# Minibinder variants against a bacterial Activator of Hsp90 ATPase homologue 1/2-like C-terminal domain-containing protein

Target sequence: MNATNTTTANREIRTTRSFDAPRDLVFRMWTEPEHIVHWWGPRGFTNTFETMDIRPGGVCKFVMHGPDGTDYPNLIVFLEVIRPEKLVYKHGSDKEDHPGDFHVTVLFMEQNGKTTLDMTMLFKTAEQRNETVEKYGAVEGLNQTMDRLVEYLAKQKKG

Starting minibinder sequence: SEDERRLRELEAERERIRAAMMRVHAEAVRLRREVERLLAEAPESDEEYRREARDALEEIREEFSLPMGILFLLYDAVTIEILILREKIERQRQ

This is the structural model for those sequences.
């Protein structure tokens, strides 16, 4: 009686991209701080890196600065770094063990001079995964929990 | 060419991601400013309310940092593909 099949599919976001470049180059573009990917971000956002240590147990700590001065702290803890084929890390804000932390697995596979990158984001719950997908697709639905918290504060002040 | 068409598709995808990041940012700013206003208007003697408001500011910061980090990751992935494809097109023109 050992037919237990545990699946995490309802807690995952999976994406695949293909690059017309060798795996070593793609891996370095993903992992070296001097590559423009880590500094370019979209127009209006900048980044400040406190720490960038890409090795098992290493930490990348940085803040994304929005155009109106709002900061978005990020803390990445690397669990596996197998150059040039695999990264596993935990991604969160600036606090370890935040309930919203998620794991990322990135696989780099080369065939015929091209690289396929498979990324799996694993969330702690299906609800967290679904909220994240919703945030991709809808502006007005973002973070309804925070709306309720602000409404609660407003009601307590008045009452 | 097919490569040039693909490049335009990737650039459009990247702009959609940027637009989503701007929408998330606008919501984070709206909520932060509202709580800051409530905190500024609160009596200094109401320490429990003021603590709850400061906790709300921290929660807003934490909760919006995660979707922004995800969107940046996706934006950067598309950017790498764009850069590689642009270089290929340049080689083909020379």
């Amino acid at each position: 009686m050992n037919a237990t099949n545990t699946t995490t599919a309802n807690r995952e976001i999976r994406t695949t991209r293909s690059f017309d470049a060798p795996r070593d180059l793609v891996f370095r573009m993903w992992t070296e701080p001097e590559h423009i990917v880590h500094w370019w971000g979209p127009r209006g956002f900048t980044n400040t890196f406190e720490t960038m240590d890409i090795r098992p147990g290493g930490v990348c700590k940085f803040v994304m600065h929005g155009p109106d001065g709002t900061d978005y702290p990020n803390l990445i803890v690397f669990l596996e770094v197998i150059r040039p084929e695999k990264l596993v890390y935990k991604h969160g804000s600036d606090k370890e063990d935040h309930p919203g932390d998620f794991h990322v697995t990135v696989l780099f596979m080369e065939q015929n001079g091209k690289t396929t990158l498979d990324m799996t984001m694993l969330f702690k719950t299906a609800e967290q995964r679904n909220e994240t997908v919703e945030k991709y697709g809808a502006v007005e639905g973002l973070n309804q929990t925070m709306d309720r918290l602000v409404e609660y504060l407003a009601k307590q002040k008045k009452g | 060419s097919e490569d040039e068409r693909r490049l335009r598709e990737l650039e459009a995808e990247r702009e959609r991601i940027r637009a989503a990041m701007m929408r998330v940012h606008a919501e984070a700013v709206r909520l932060r400013r509202e709580v800051e206003r409530l905190l500024a208007e609160a009596p200094e003697s109401d320490e429990e309310y003021r603590r709850e408001a400061r906790d709300a500011l921290e929660e807003i910061r934490e909760e919006f940092s995660l979707p922004m980090g995800i969107l940046f990751l996706l934006y950067d992935a598309v950017t790498i593909e764009i850069l590689i494809l642009r270089e290929k097109i340049e080689r083909q023109r020379q």

All structures and binding effects are computed rather than measured, and may be mistaken.

## Step 1. Binder positions 25 and 65

The starting design, as the first parent, receives H to V at position 25 and S to Y at position 65. The direction of predicted binding is downward. Binder V25 still touches target F45 and Y72, but loses the histidine's hydrogen bond to Y72 and its contacts with G66 and P67. Binder Y65 leaves target Y72 and P73 for G92, S93 and H98, forming backbone hydrogen bonds to G92 and S93. Either mutation could be responsible, and neither is kept.

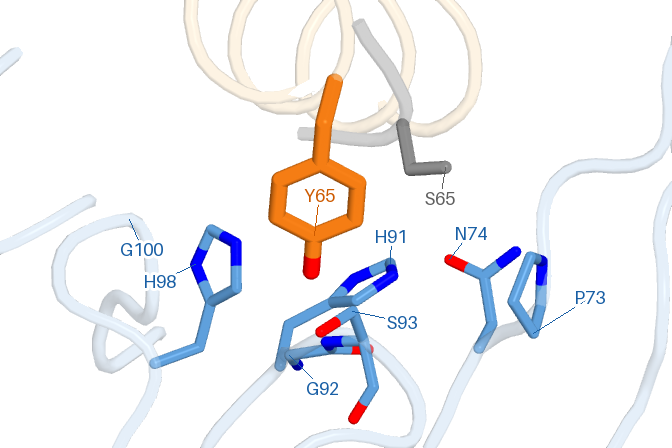
S to Y at binder position 65, with the old side chain gray, the new one orange and target residues, including P73, G92, S93 and H98, blue. Here and below, any dashes link polar atoms that lie close in one sampled model; the description keeps to bonds found in a majority of the models.

## Step 2. Binder positions 53 and 80

When A to D at position 53 and I to M at position 80 enter the parent, predicted binding holds steady. Binder D53 gains a salt bridge to target K157 while binder E41 loses one, which may be an even trade. Binder M80 retains target F19, M29 and W30 and also reaches W39. The parent is unchanged.

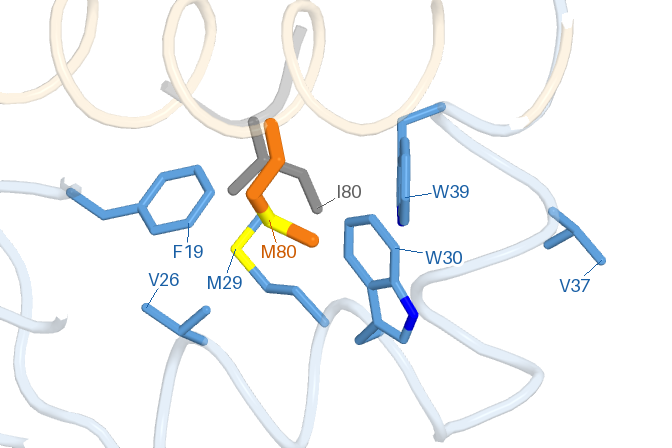
I to M at binder position 80, with target F19, M29, W30 and W39.

## Step 3. Binder position 38

Modelled binding after L to Y at position 38 remains comparable. Tyrosine rests against target L153, A154 and K157 just as leucine does, so the ring and hydroxyl appear to add little. Leucine stays.

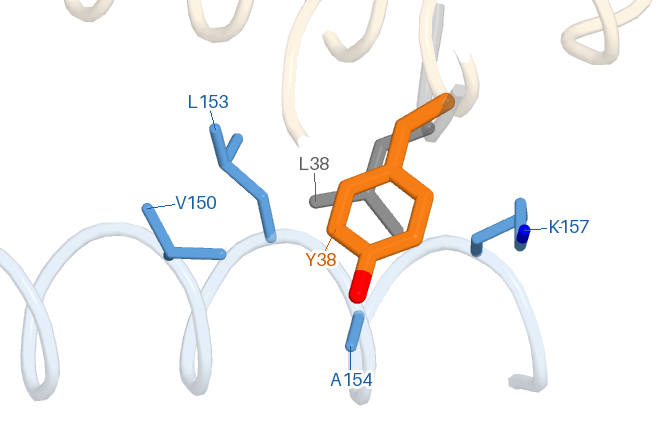
L to Y at binder position 38, with target V150, L153, A154 and K157.

## Step 4. Binder position 25

For H to I at position 25, the predicted effect on binding is downward. Isoleucine touches target F45, P67, D68 and Y72, but gives up G66 and cannot hydrogen bond to Y72. As in step 1, binder M22 and A28 lose target F45 and Y72, respectively. This site probably suits a flat, polar ring better than a branched aliphatic group, and histidine is retained.

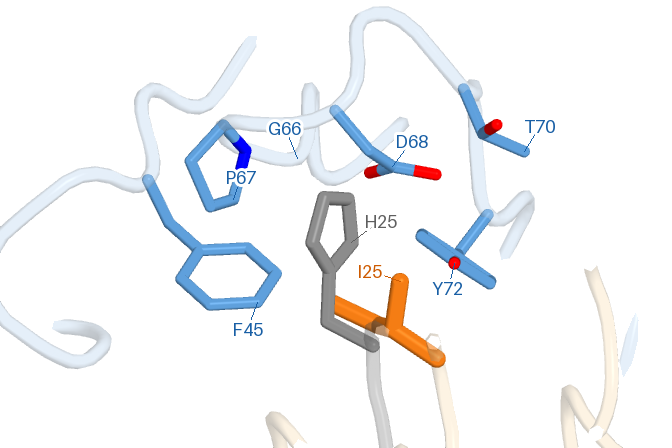
H to I at binder position 25, with target F45, G66, P67, D68 and Y72.

## Step 5. Binder position 15

When E to W at position 15 is introduced, computed binding stays level. The salt bridge to target R43 disappears, and tryptophan finds no lasting partner. New salt bridges from binder R32 and E63 to target D68 and K135, respectively, may compensate. The mutation is not adopted.

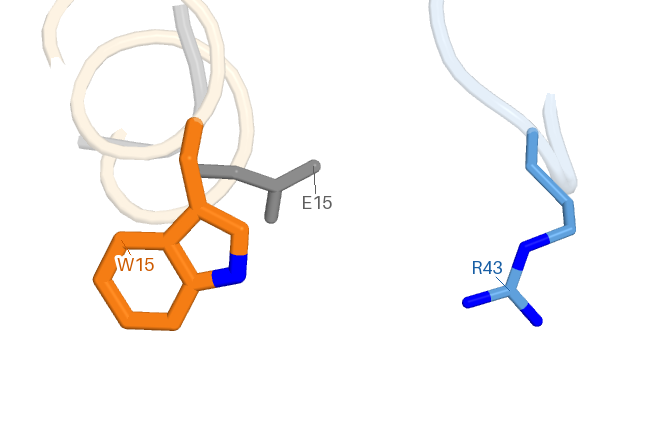
E to W at binder position 15, with target R43.

## Step 6. Binder position 80

Predicted binding after I to M at position 80, now made alone, remains comparable. The longer, flexible side chain adds target V26 and W39 to the existing contacts with F19, M29 and W30. Wider reach across this hydrophobic patch brings no evident benefit, and the parent stands.

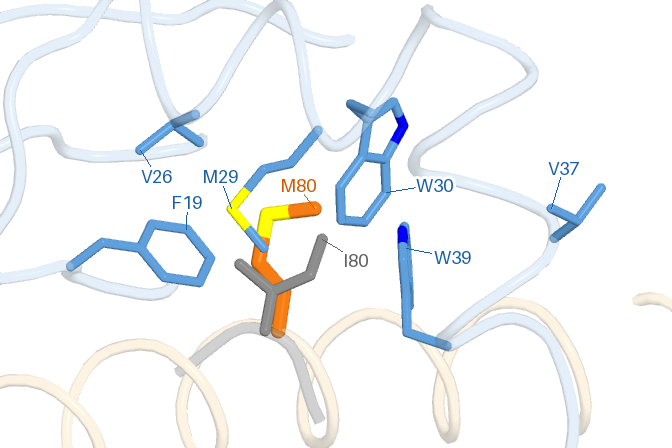
I to M at binder position 80, with target F19, V26, M29, W30 and W39.

## Step 7. Binder positions 28 and 52

With A to M at position 28 and E to H at position 52, expected binding moves downward. Binder M28 meets target T70 instead of Y72, while binder H52 loses the glutamate's marginal contact with target Y152 and L153. The salt bridge between binder R30 and target D147 also goes. The effects of the mutations cannot be separated, and both are dropped.

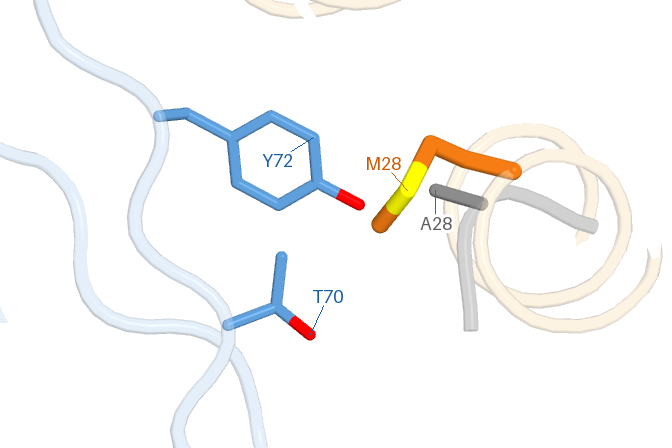
A to M at binder position 28, with target T70 and Y72.

## Step 8. Binder positions 62 and 80

When E to V at position 62 and I to L at position 80 are introduced, predicted binding improves. Binder V62 removes a negative charge near target D94 and lies against K95 as well as H98. Next to it, binder E63 gains a hydrogen bond to target H98 and a salt bridge to K135. Binder L80 keeps target F19, M29 and W30 and adds W39.

Relief of charge repulsion is a plausible cause, since methionine at position 80 also reaches target W39 without benefit, but neither mutation is tested alone. Both pass into the new parent.

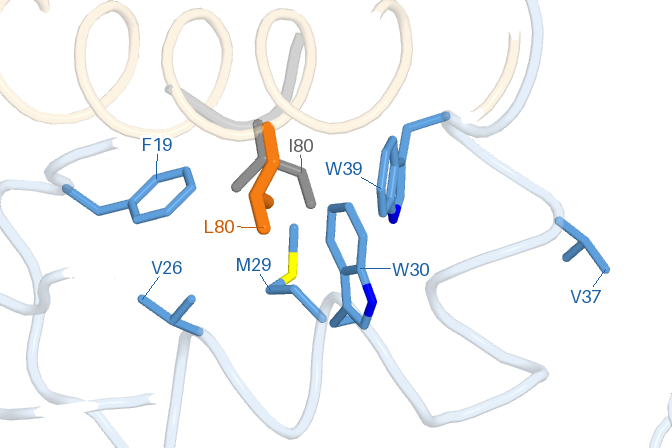
I to L at binder position 80, with target F19, M29, W30 and W39.

## Step 9. Binder position 34

Modelled binding after E to A at position 34 is much the same. Glutamate leans on target V150, whereas alanine only grazes it, suggesting that this contact contributes little. Glutamate stays.

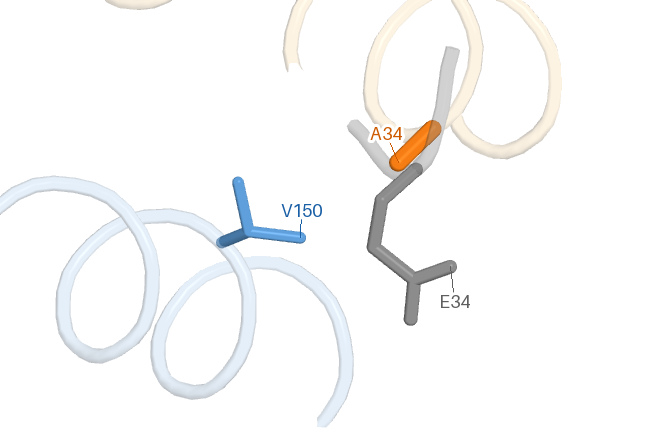
E to A at binder position 34, with target V150.

## Step 10. Binder position 72

For F to N at position 72, the direction of predicted binding is upward. In the parent, this phenylalanine on the binder's second helix touches target W40, G41, P42, N47, F62 and M64. Asparagine keeps only M64, and binder L74 regains contact with target Y136. The contacts do not readily explain the gain, although a smaller, polar side chain may fit more easily beside the target's W40–P42 loop. This variant becomes the parent.

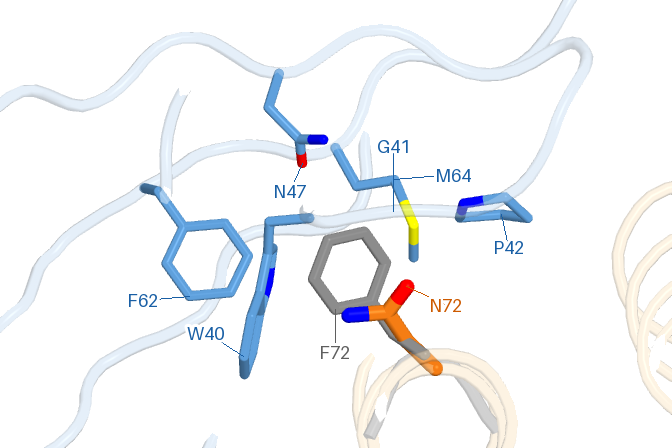
F to N at binder position 72, with target W40, G41, P42, N47, F62 and M64.

## Step 11. Binder position 70

When I to A at position 70 enters the parent, computed binding improves. Alanine stays against target F102 and F123 but gives up M121, T132 and Y136. Binder L71 now reaches target T132, and binder V24 reaches target G137. Less bulk here may let the helices settle more comfortably against the target. The mutation is carried forward.

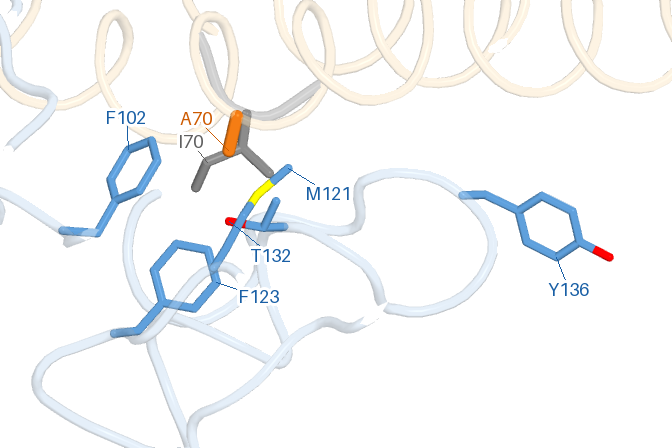
I to A at binder position 70, with target F102, M121, F123, T132 and Y136.

## Step 12. Binder position 18

Predicted binding after R to W at position 18 remains comparable. Both side chains touch target R43 and hydrogen bond to its backbone. Tryptophan removes a positive charge near that arginine, so the absence of a gain suggests the repulsion costs little. The parent is retained.

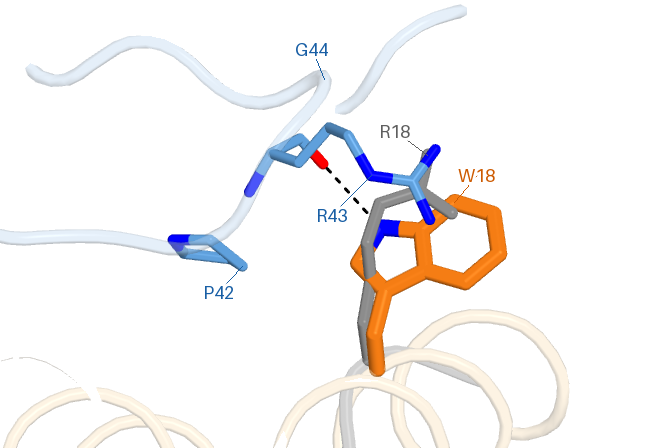
R to W at binder position 18, with target P42, R43 and G44.

## Step 13. Binder position 15

For E to Y at position 15, modelled binding shows no clear shift. Like tryptophan in step 5, tyrosine forfeits the salt bridge to target R43 and makes no stable contact of its own. That bridge therefore seems dispensable. The mutation is not kept.

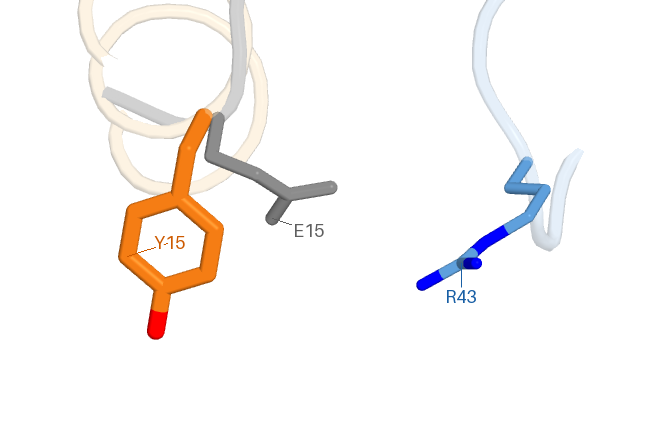
E to Y at binder position 15, with target R43.

## Step 14. Binder position 33

When R to V at position 33 is introduced, expected binding holds steady. Arginine only brushes target D68 and valine has no persistent partner, consistent with a position at the edge of the interface. Arginine stays.

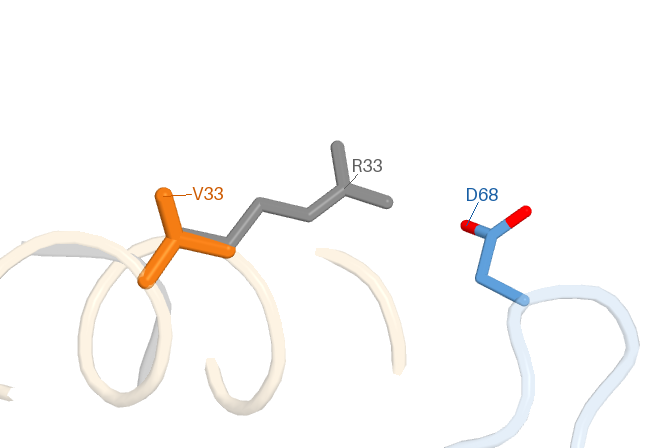
R to V at binder position 33, with target D68.

## Step 15. Binder position 34

Computed binding after E to S at position 34 remains similar. Serine, like alanine in step 9, scarcely reaches target V150, again implying that a long side chain is unnecessary here. The parent is unchanged.

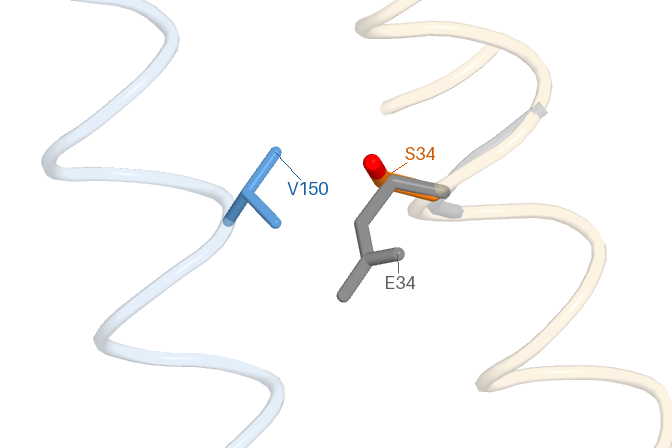
E to S at binder position 34, with target V150.

## Step 16. Binder position 65

With S to W at position 65, predicted binding shifts downward. Serine sits against target Y72 and P73. Tryptophan touches target Y72, H91, G92, S93 and F102 and hydrogen bonds to the P73 backbone, but binder H25 and A28 no longer rest against target Y72. The large ring probably disturbs the fit of the binder's first helix, outweighing its own new contacts. Serine is retained.

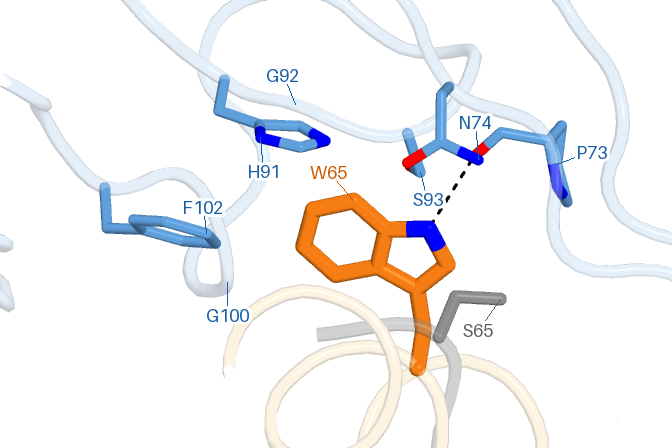
S to W at binder position 65, with target P73, H91, G92, S93 and F102.

## Step 17. Binder positions 65 and 83

When S to F at position 65 and L to Y at position 83 are introduced, predicted binding declines sharply. Binder F65 leaves target Y72 and P73 for G92 and S93, and binder A28 again loses target Y72. Binder Y83 exchanges target W39 for M29. The decline agrees with the other aromatic substitutions at position 65, but its size cannot be assigned to either mutation. Neither is kept.

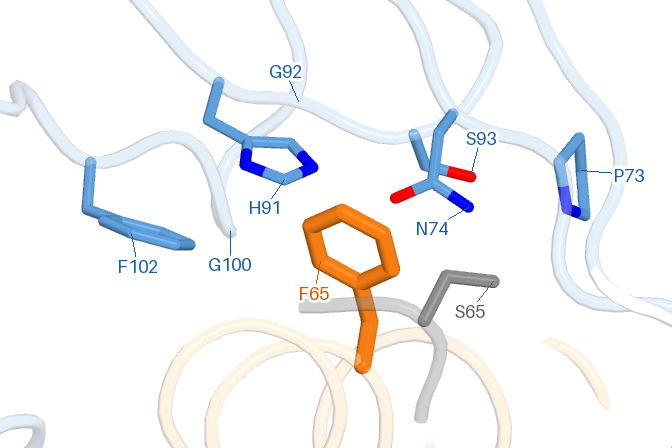
S to F at binder position 65, with target P73, G92 and S93.

## Step 18. Binder position 46

Modelled binding after D to G at position 46 remains comparable. In the loop joining the binder's helices, glycine loses the aspartate's salt bridge to target K158 and makes no replacement contact. This peripheral charge pair appears to matter little, and the parent stands.

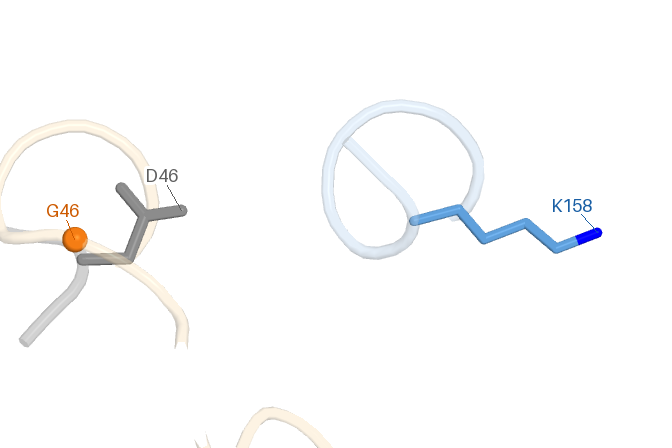
D to G at binder position 46, with target K158.

## The best design and what the predictions favor

The best design is the variant from step 11, carrying E to V at position 62, I to A at position 70, F to N at position 72 and I to L at position 80. It is predicted to bind far better than the starting design, and its interface is modelled with confidence.

Final sequence: SEDERRLRELEAERERIRAAMMRVHAEAVRLRREVERLLAEAPESDEEYRREARDALEEIRVEFSLPMGALNLLYDAVTLEILILREKIERQRQ

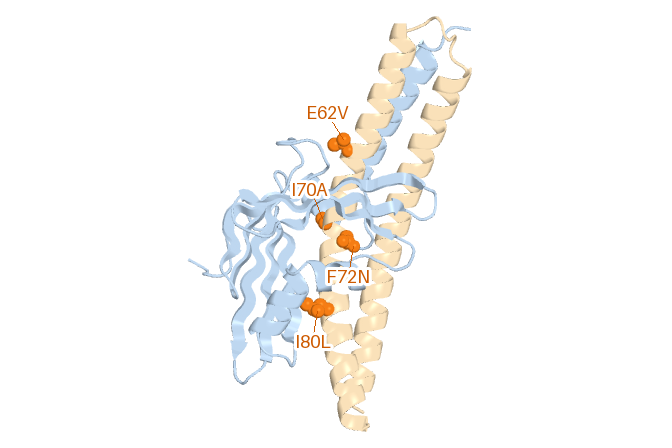
The final complex, with the target pale blue, the binder pale orange and the side chains that differ from the start as orange spheres.

The predictions favor preserving the fit around target Y72 and P73. This means histidine at binder position 25, where it offers both a ring and a hydrogen bond, and a small residue such as serine at 65. Alanine at 28 belongs to the same patch, though it is changed only in a pair. Branched aliphatic residues at 25 and aromatic residues at 65 are best avoided, as every variant containing them has weaker predicted binding.

Along the binder's second helix, the predictions favor less bulk at positions 70 and 72, with alanine and asparagine each beneficial as a single mutation. Uncharged valine at 62, which removes an acid near target D94, is favored jointly with leucine at 80, which occupies the hydrophobic patch of target F19, M29 and W39.

Other parts of the modelled interface are never varied. Nonpolar binder L31, V35 and I60 meet the target helix bearing M146, V150 and L153, binder L73 and L74 meet target M121, and binder E13 and E81 pair with target R17. Binder positions 15, 18, 33, 34, 38 and 46 tolerate the substitutions tried without benefit. Overall, the predictions favor side chains that fit the center of the interface over larger ones that merely touch more of the target.